# Side-chain changes in an antibody Fv against a bacterial cofactor biosynthesis protein

The binder covered a surface of β-strands with neighbouring loops and helices, where a hydrophobic patch lay beside a run of charged and polar side chains. This surface belonged to a bacterial dinitrogenase iron-molybdenum cofactor biosynthesis domain-containing protein. All structures and binding effects described here were computed, not measured.

Target sequence: MKVAIPIFGPRVSPRFDYAPGLLLFKLEDGKVVESEKFSLQAWDRLQRMQKLHDLGVQTLICGGIDGHSARILSDSGIRVIAWVAGEAEEAMRCFLRGKLRPGVELCPRCRRGQRRGRRFPWE

Starting Fv: VH: QVQLKESGPGLVAPSQSLSITCTVSGLSLTDYEFNWVRQPPGKGLEWLGMIFLELVKQYNSTLKSRLSISKDNSKSQIFLKMNSLQTIDDARYYCVRSDMELAAFDYWGQGTLVTVSA VL: QAVVTQESALTTSPGETVTLTCRSSTGAVTEKHDPNWVQEKPDHLFTGLIGATNKRLPGVPARFSGSLIGDKAALTITGAQTEDEAIYFCALNYNSLWVFGGGTKLTVL

Backbone model:
Amino acid sequence: MKVAIPIFGPRVSPRFDYAPGLLLFKLEDGKVVESEKFSLQAWDRLQRMQKLHDLGVQTLICGGIDGHSARILSDSGIRVIAWVAGEAEEAMRCFLRGKLRPGVELCPRCRRGQRRGRRFPWE
Amino acid sequence: QVQLKESGPGLVAPSQSLSITCTVSGLSLTDYEFNWVRQPPGKGLEWLGMIFLELVKQYNSTLKSRLSISKDNSKSQIFLKMNSLQTIDDARYYCVRSDMELAAFDYWGQGTLVTVSA
Amino acid sequence: QAVVTQESALTTSPGETVTLTCRSSTGAVTEKHDPNWVQEKPDHLFTGLIGATNKRLPGVPARFSGSLIGDKAALTITGAQTEDEAIYFCALNYNSLWVFGGGTKLTVL
Repeated sequence: MKVAIPIFGPRVSPRFDYAPGLLLFKLEDGKVVESEKFSLQAWDRLQRMQKLHDLGVQTLICGGIDGHSARILSDSGIRVIAWVAGEAEEAMRCFLRGKLRPGVELCPRCRRGQRRGRRFPWE
Repeated sequence: QVQLKESGPGLVAPSQSLSITCTVSGLSLTDYEFNWVRQPPGKGLEWLGMIFLELVKQYNSTLKSRLSISKDNSKSQIFLKMNSLQTIDDARYYCVRSDMELAAFDYWGQGTLVTVSA
Repeated sequence: QAVVTQESALTTSPGETVTLTCRSSTGAVTEKHDPNWVQEKPDHLFTGLIGATNKRLPGVPARFSGSLIGDKAALTITGAQTEDEAIYFCALNYNSLWVFGGGTKLTVL
């Protein structure tokens, strides 16, 4: 199974359509057996969705995503777990434990030093 | 301020394994990706692979079966292991940081020379 | 595997503008290849110059610029200086894998 996470640095990107990077994890028997990192900086929204299809992505773990993009991905057979906030590897660990849900905020470190409830400038 | 320093064995017998340590100072490893690059004597550069975070590793496709990259964040160290060395593996081996936003090889170590001889 | 090709050597003079090119065996170089430029000076001194096609790294002199020209990535040095005599490597990204060019030896006379 292939799981993709759009990233901004070490974190799940707050915006799917502006994520500068993408992590791809290949899972076998509930374990990560391969991983890759892709640059997305030169890619528009449609190219990003085509990339996910071409990579054979089956599950997308992301932050904010517009309803149109989410529908296109779901119609193409990609499971979308959206509005995830926190560190990308913690999101992946949560997913492996079967505990990752849409809208979950994962990372106590990611809240360190913050003053208010909002963590993402687009909210 | 940011410094990358490679430490390796210098001389390796054929068919043996290579281990090189990159010691990083002036930053935390967690926010950056690190690469291994080699330069055979009198030749160009060859990208070997990278590590990002704990789980994300990528390798040169022709060398993948012989390479292992790992790190220890608490010691600020990044490791390269290469198995089954032959004389074609003679090179200067570099630890290189990538800037994630610029997709650029921004900080280079001085490199460590590895010679494979009988 | 993709092959990245650069001029083996170029000669320029102080004050001149020189352009180095970087070609991919797979077709046109685009921004999706994240064209990257690195300088090597004597005693194995490597310095990053340009990433993501045209983005100068901090501390890199403004005379260095990156672009796409036709089907190639390009590094332009506007007003070359004697200290710019070096070997220049480009690197292109192919689906997360990096390939370096053979390097261009720039002589400034």

Binder residues are marked HC (heavy chain) or LC (light chain), and numbering is sequential along each chain. In the starting model, CDR-H2 lay over target I7, L23 and F25 and made backbone hydrogen bonds to target S35 and E89. HC E33 paired with target K37, while CDR-H3 and the light chain met target residues from F38 to K51. Each design was built on and compared with the reference, meaning the best design so far, initially the starting Fv.

Design 1. HC V56S + LC N95D was predicted to destabilize the complex. In the reference, HC V56 in CDR-H2 rested on target L23 and F25, and LC N95 in CDR-L3 hydrogen-bonded to target K51. The variant could not be placed reliably. Serine would cover the hydrophobic patch poorly, a plausible cost even though aspartate might complement the lysine.

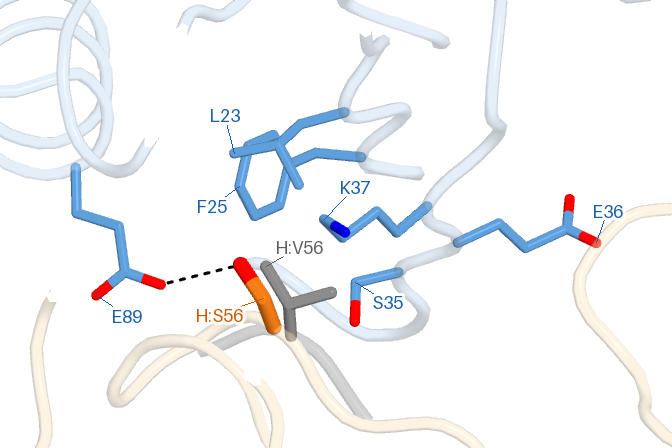
HC V56S is shown near target L23 and F25, with the old side chain gray, the new one orange and target residues blue. Here and below, any dashes link polar atoms that lie close in one sampled model; a bond that most other predictions lack is treated as absent in the text.

Design 2. With HC F52E + HC V56L, the modelled interaction became much weaker. These CDR-H2 residues had shared target L23, with HC F52 also contacting target I7 and K37, and HC V56 reaching target F25. No dependable pose emerged. Burying a carboxylate in place of the ring was probably costly, and the larger leucine may have added crowding.

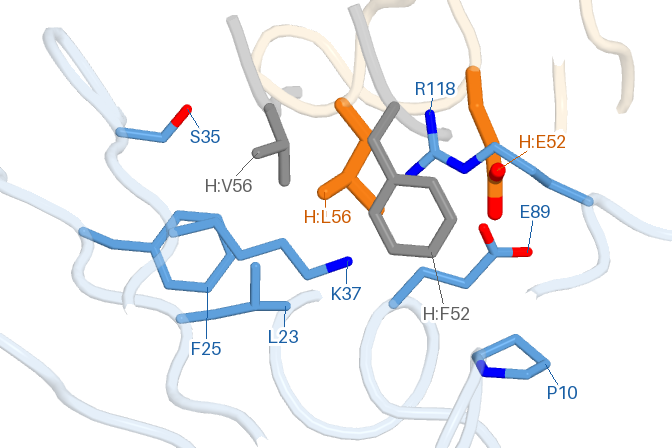
HC F52E + HC V56L is shown with target L23, F25 and K37.

Design 3. HC L53Q + LC N95H left the predicted stability about the same, and neither change was kept. Glutamine in CDR-H2 lay against target P10 and E89, as leucine had. Histidine gave up the hydrogen bond to target K51 and only grazed that residue and target E36 and F38. Elsewhere, HC L55 gained contact with target M92, while LC K55 lost its hydrogen bond to target Q41. The gains and losses may have balanced.

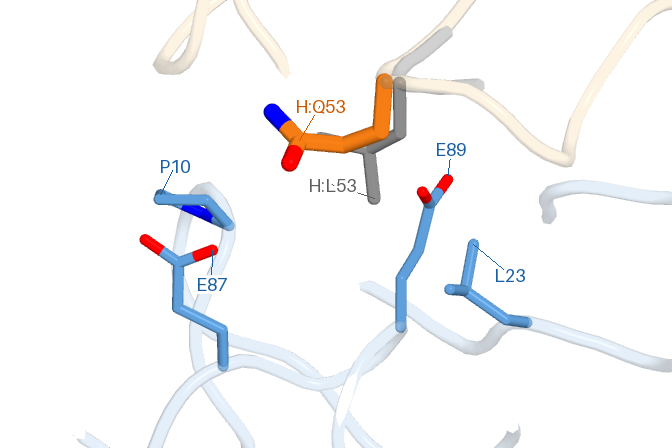
HC L53Q is shown beside target P10 and E89.

Design 4. HC F52I + LC K32N was predicted to destabilize the complex greatly. The reference had HC F52 on target I7, L23 and K37, and LC K32 in CDR-L1 against target W43; the variant's placement was uncertain. Isoleucine is hydrophobic but lacks a flat aromatic face, and asparagine lacks lysine's long aliphatic stem, so either could have cost packing.

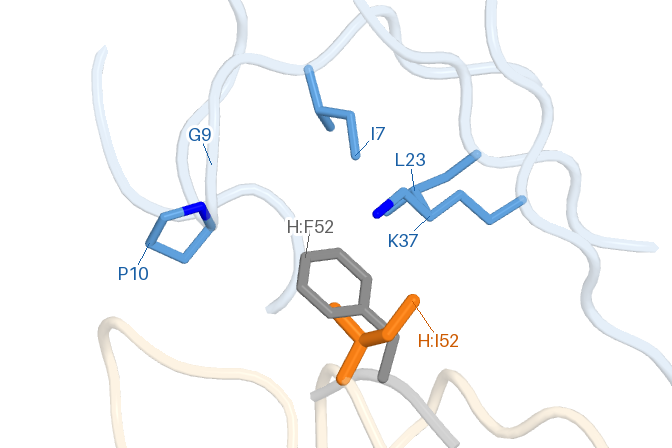
HC F52I is shown among target I7, L23 and K37.

Design 5. The modelled interaction grew far weaker with HC E33F + LC N95K. HC E33 in CDR-H1 had formed a salt bridge with target K37, which phenylalanine cannot do. At LC 95, a hydrogen-bond partner of target K51 became a like charge. Both changes seemed ill suited to these lysines, although no trustworthy pose was available to confirm it.

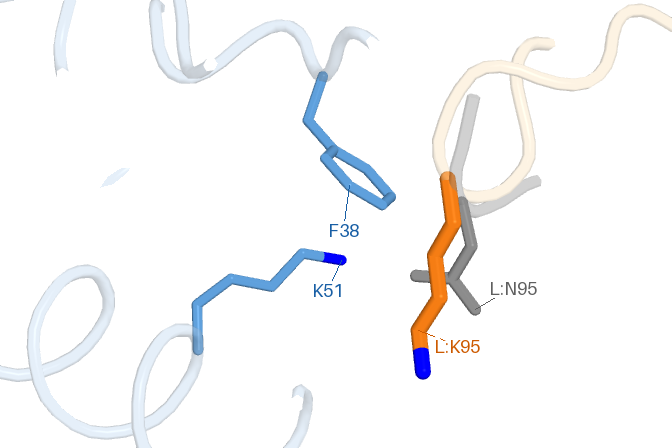
LC N95K is overlaid on the reference pose near target F38 and K51.

Design 6. HC K57N + HC Q58W made the modelled interaction much weaker. This end of CDR-H2 had followed a target strand, with HC K57 making a backbone hydrogen bond to target S35 and HC Q58 lying against target E36. The new arrangement was unresolved. Tryptophan's bulk or asparagine's different backbone preferences may have disturbed that close approach.

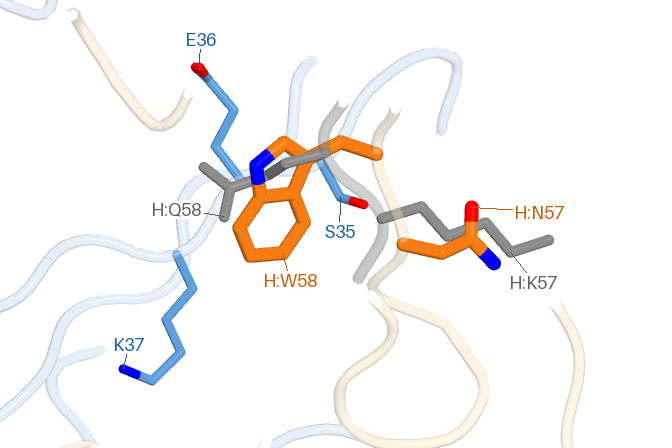
HC K57N + HC Q58W is shown along target S35, E36 and K37.

Design 7. A large destabilization was predicted for HC F52D + HC L55I. HC L55 in CDR-H2 had packed against target F25 and E89 and made backbone hydrogen bonds to target S35 and E89. The variant had no well-defined pose. Aspartate probably suited the nonpolar site of HC F52 poorly, and β-branched isoleucine may have strained the loop.

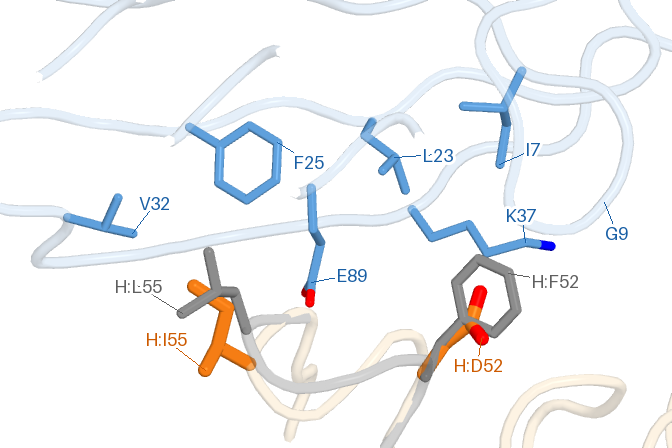
HC F52D + HC L55I is overlaid on the reference pose with target I7, L23, F25 and E89.

Design 8. LC A52T + LC S96E was predicted to destabilize the complex severely. LC A52 in CDR-L2 had no consistent target contact, whereas LC S96 in CDR-L3 sat against target F38. New contacts could not be assigned. Glutamate may have been too large there or repelled by nearby target E36, and an indirect effect of threonine remained possible.

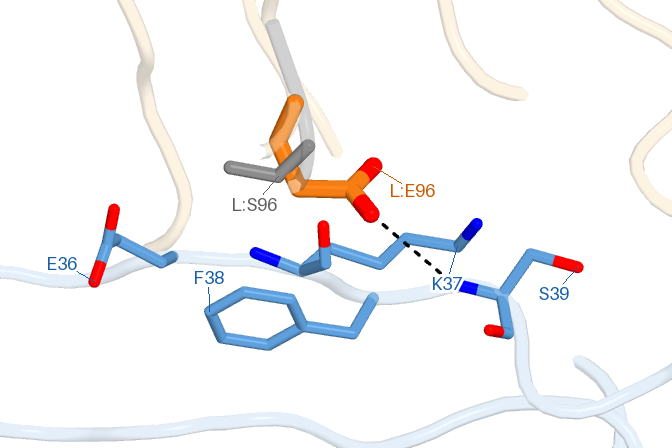
LC S96E is shown near target E36 and F38.

Design 9. For HC M100H + LC K32M, the modelled interaction was far weaker. HC M100 in CDR-H3 had only brushed target G9 and Q41, and LC K32 had lain against target W43. Losing a positive charge beside that aromatic ring might have mattered, but without a reliable pose the contacts offered no firm explanation.

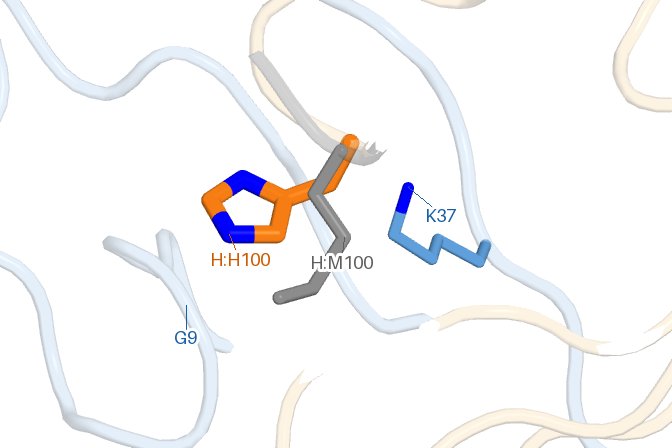
HC M100H is overlaid on the reference pose near target G9 and K37.

Design 10. HC E33D + HC A103V was predicted to stabilize the complex and became the reference. The shorter aspartate kept the salt bridge to target K37 and also packed against it. In CDR-H3, valine lightly touched target S39 and Q41, where alanine had made no steady contact. HC M100 also gained packing against target P20 and G21, and LC S96 gained a hydrogen bond to target E36. The fit appeared closer, but neither change could be credited alone.

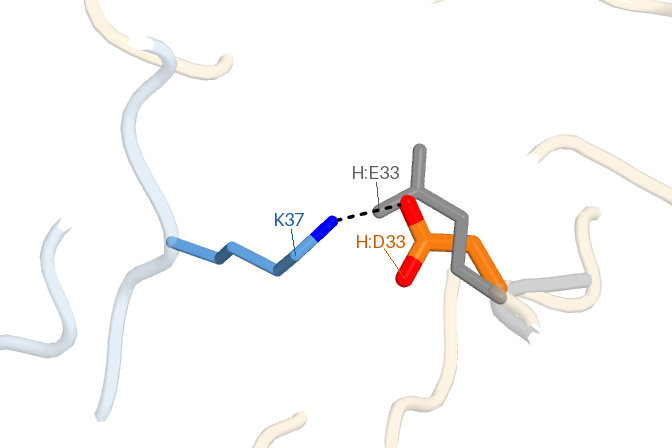
HC E33D is shown with target K37.

Design 11. With HC D33E + HC K57R, the modelled interaction became stronger. The restored glutamate retained the salt bridge to target K37 without aspartate's extra packing, and HC M100 now packed against that lysine. Arginine preserved the backbone hydrogen bond to target S35. These small differences did not clearly explain the gain. The design became the reference, differing from the start by HC K57R + HC A103V.

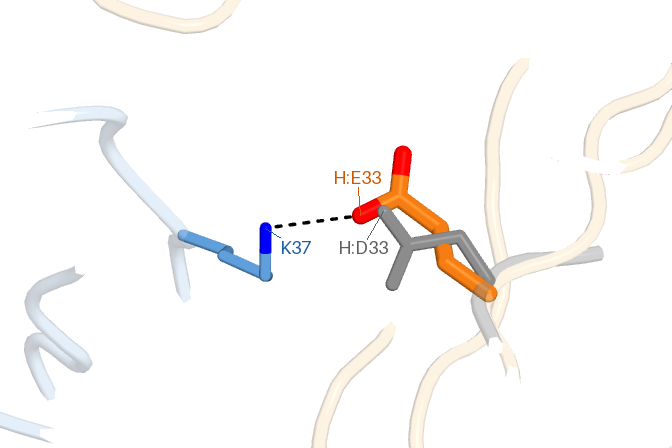
HC D33E is shown with target K37.

Design 12. HC L55R + HC E101H was predicted to destabilize the complex greatly. HC L55 had fitted against target F25 and E89, and HC E101 in CDR-H3 had made a backbone hydrogen bond to target Q41. No convincing pose was found. Although arginine could in principle pair with target E89, its length and charge may have disrupted a site that accommodated leucine.

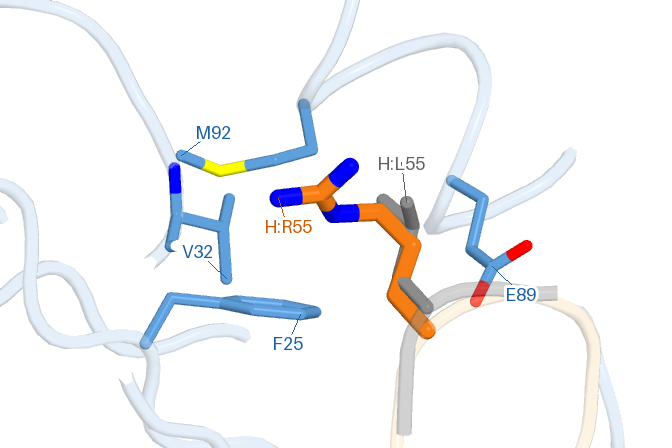
HC L55R is overlaid on the reference pose among target F25, E89 and M92.

Design 13. The modelled interaction weakened sharply with HC V103L + LC N95D. In the current reference, HC V103 packed against target S39 and LC N95 hydrogen-bonded to target K51; the variant's contacts were uncertain. Leucine may have overfilled the space. However, LC N95D had also appeared in design 1, so the aspartate may have been unfavorable despite the nearby lysine.

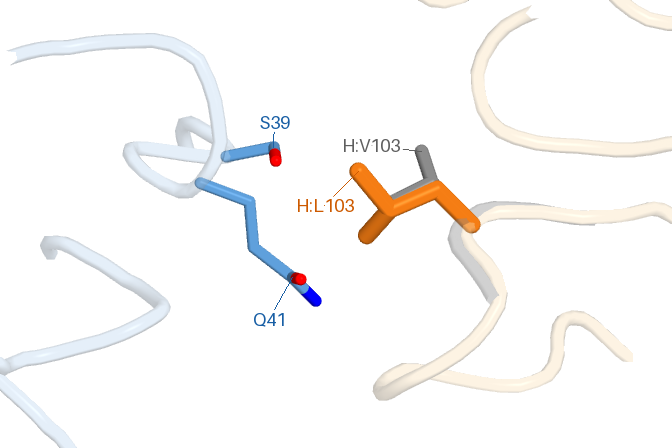
HC V103L is overlaid on the reference pose beside target S39 and Q41.

Design 14. HC D31L + HC Q58R gave a much weaker modelled interaction. The binder adopted a different pose, in which HC 31 in CDR-H1 contacted target V33 instead of P10. HC 58 left target E36 and formed salt bridges with target E87 and E90. These new charge pairs apparently did not make up for losing the original arrangement.

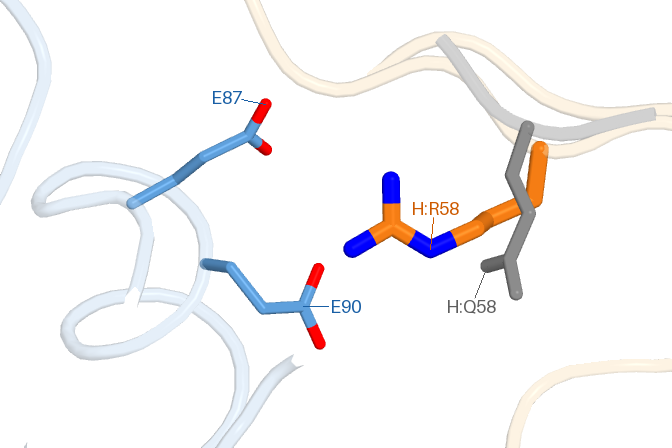
HC Q58R is shown near target E87 and E90, with the reference binder overlaid on the new pose.

Design 15. HC L53I + LC K32R was predicted to destabilize the complex by a wide margin. Isoleucine kept contact with target E89 but lost target P10, while arginine stayed against target W43. HC F52 picked up target P10, and HC L55 reached target M92. The contacts did not account for so large a loss from such conservative changes.

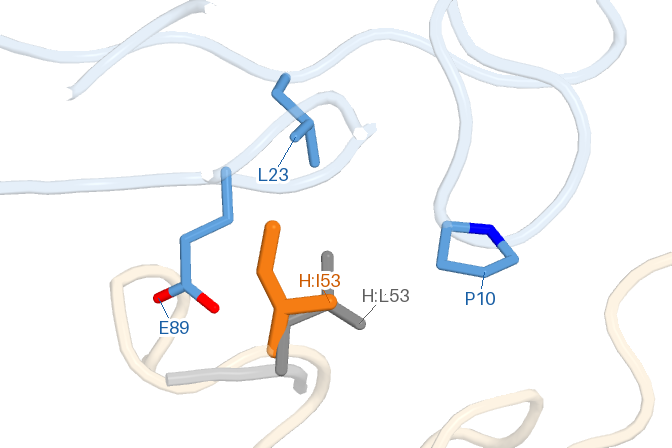
HC L53I is shown with target P10, L23 and E89.

Design 16. With HC D31Q + HC F52H, the modelled interaction became far weaker. Glutamine lost the contact that aspartate had made with target P10. Histidine remained against target K37 but no longer packed against target I7 or L23, and HC M100 lost a backbone hydrogen bond to target Q41. A smaller, more polar ring seemed unable to cover the hydrophobic patch.

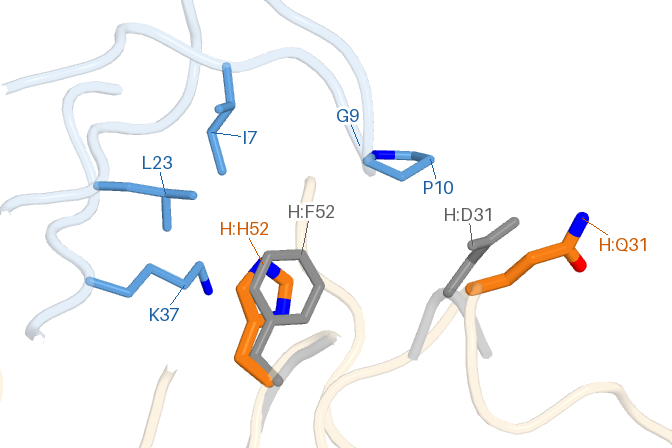
HC D31Q + HC F52H is shown with target I7, P10, L23 and K37.

Design 17. HC M100Q + LC D34L was predicted to stabilize the complex, and both changes were kept. LC D34 in CDR-L1, initially hydrogen-bonded to target S39, only skimmed it in the reference, whereas leucine packed against it. Glutamine gave up methionine's packing against target K37 and backbone hydrogen bond to target Q41, making just slight contact with target G9 and Q41. HC V103 also lost its packing against target S39. Leucine may have filled that space better, but the contacts explained the gain only partly.

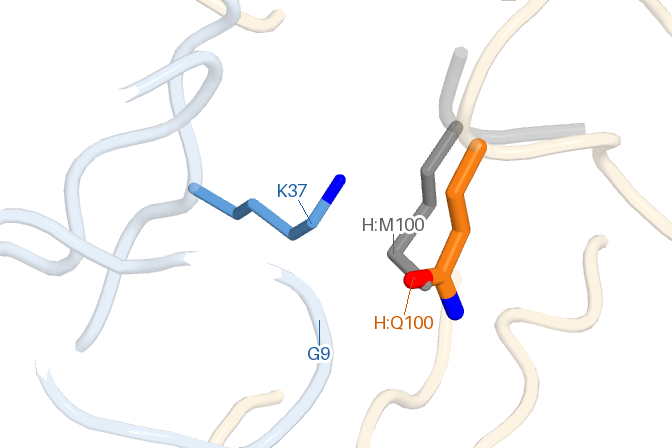
HC M100Q is shown near target G9 and K37.

Design 17 was the best overall, carrying HC K57R + HC M100Q + HC A103V + LC D34L. Its interface was confidently predicted, and its modelled interaction was far stronger than that of the starting Fv.

Final Fv: VH: QVQLKESGPGLVAPSQSLSITCTVSGLSLTDYEFNWVRQPPGKGLEWLGMIFLELVRQYNSTLKSRLSISKDNSKSQIFLKMNSLQTIDDARYYCVRSDQELVAFDYWGQGTLVTVSA VL: QAVVTQESALTTSPGETVTLTCRSSTGAVTEKHLPNWVQEKPDHLFTGLIGATNKRLPGVPARFSGSLIGDKAALTITGAQTEDEAIYFCALNYNSLWVFGGGTKLTVL

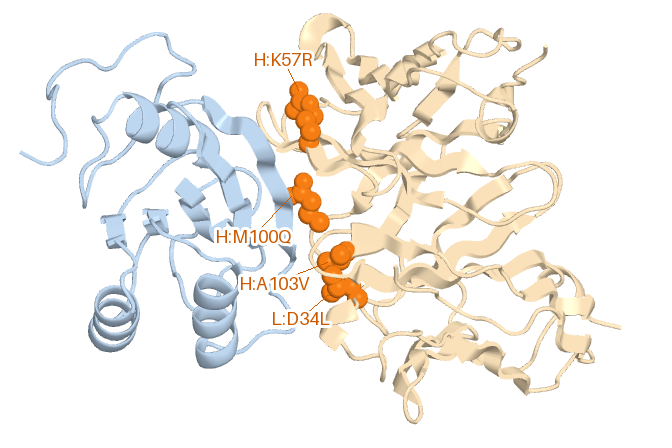
The whole final complex is shown with the target pale blue, the binder pale orange and side chains that differ from the start as orange spheres.

Because the changes came in pairs, preferences at single positions remained inferences. The predictions favored an interface carried by a hydrophobic CDR-H2, with HC F52, L55 and V56 covering target I7, L23 and F25, HC L53 against target P10, and backbone hydrogen bonds to target S35 and E89. They also favored an acidic side chain at HC 33 for target K37, with either length appearing in an improved design. Around this core, the best model kept HC Q58 on target E36, HC K64 paired with target E34, LC K32 on target W43, and compact polar residues at LC 95 and 96. Predicted gains accompanied arginine at HC 57, glutamine at HC 100, and nonpolar side chains near target S39, namely valine at HC 103 and leucine at LC 34.

The predictions argued most consistently against replacing HC F52, since every design with an acidic, aliphatic or histidine residue there had a far weaker modelled interaction. They also disfavored designs that removed the acid at HC 33, replaced HC D31, HC L55, HC V56 or LC K32, enlarged HC Q58 or HC V103, or put an acid at LC 95 or 96. Overall, they favored preserving the hydrophobic core and its adjacent salt bridge while adjusting the packing around them.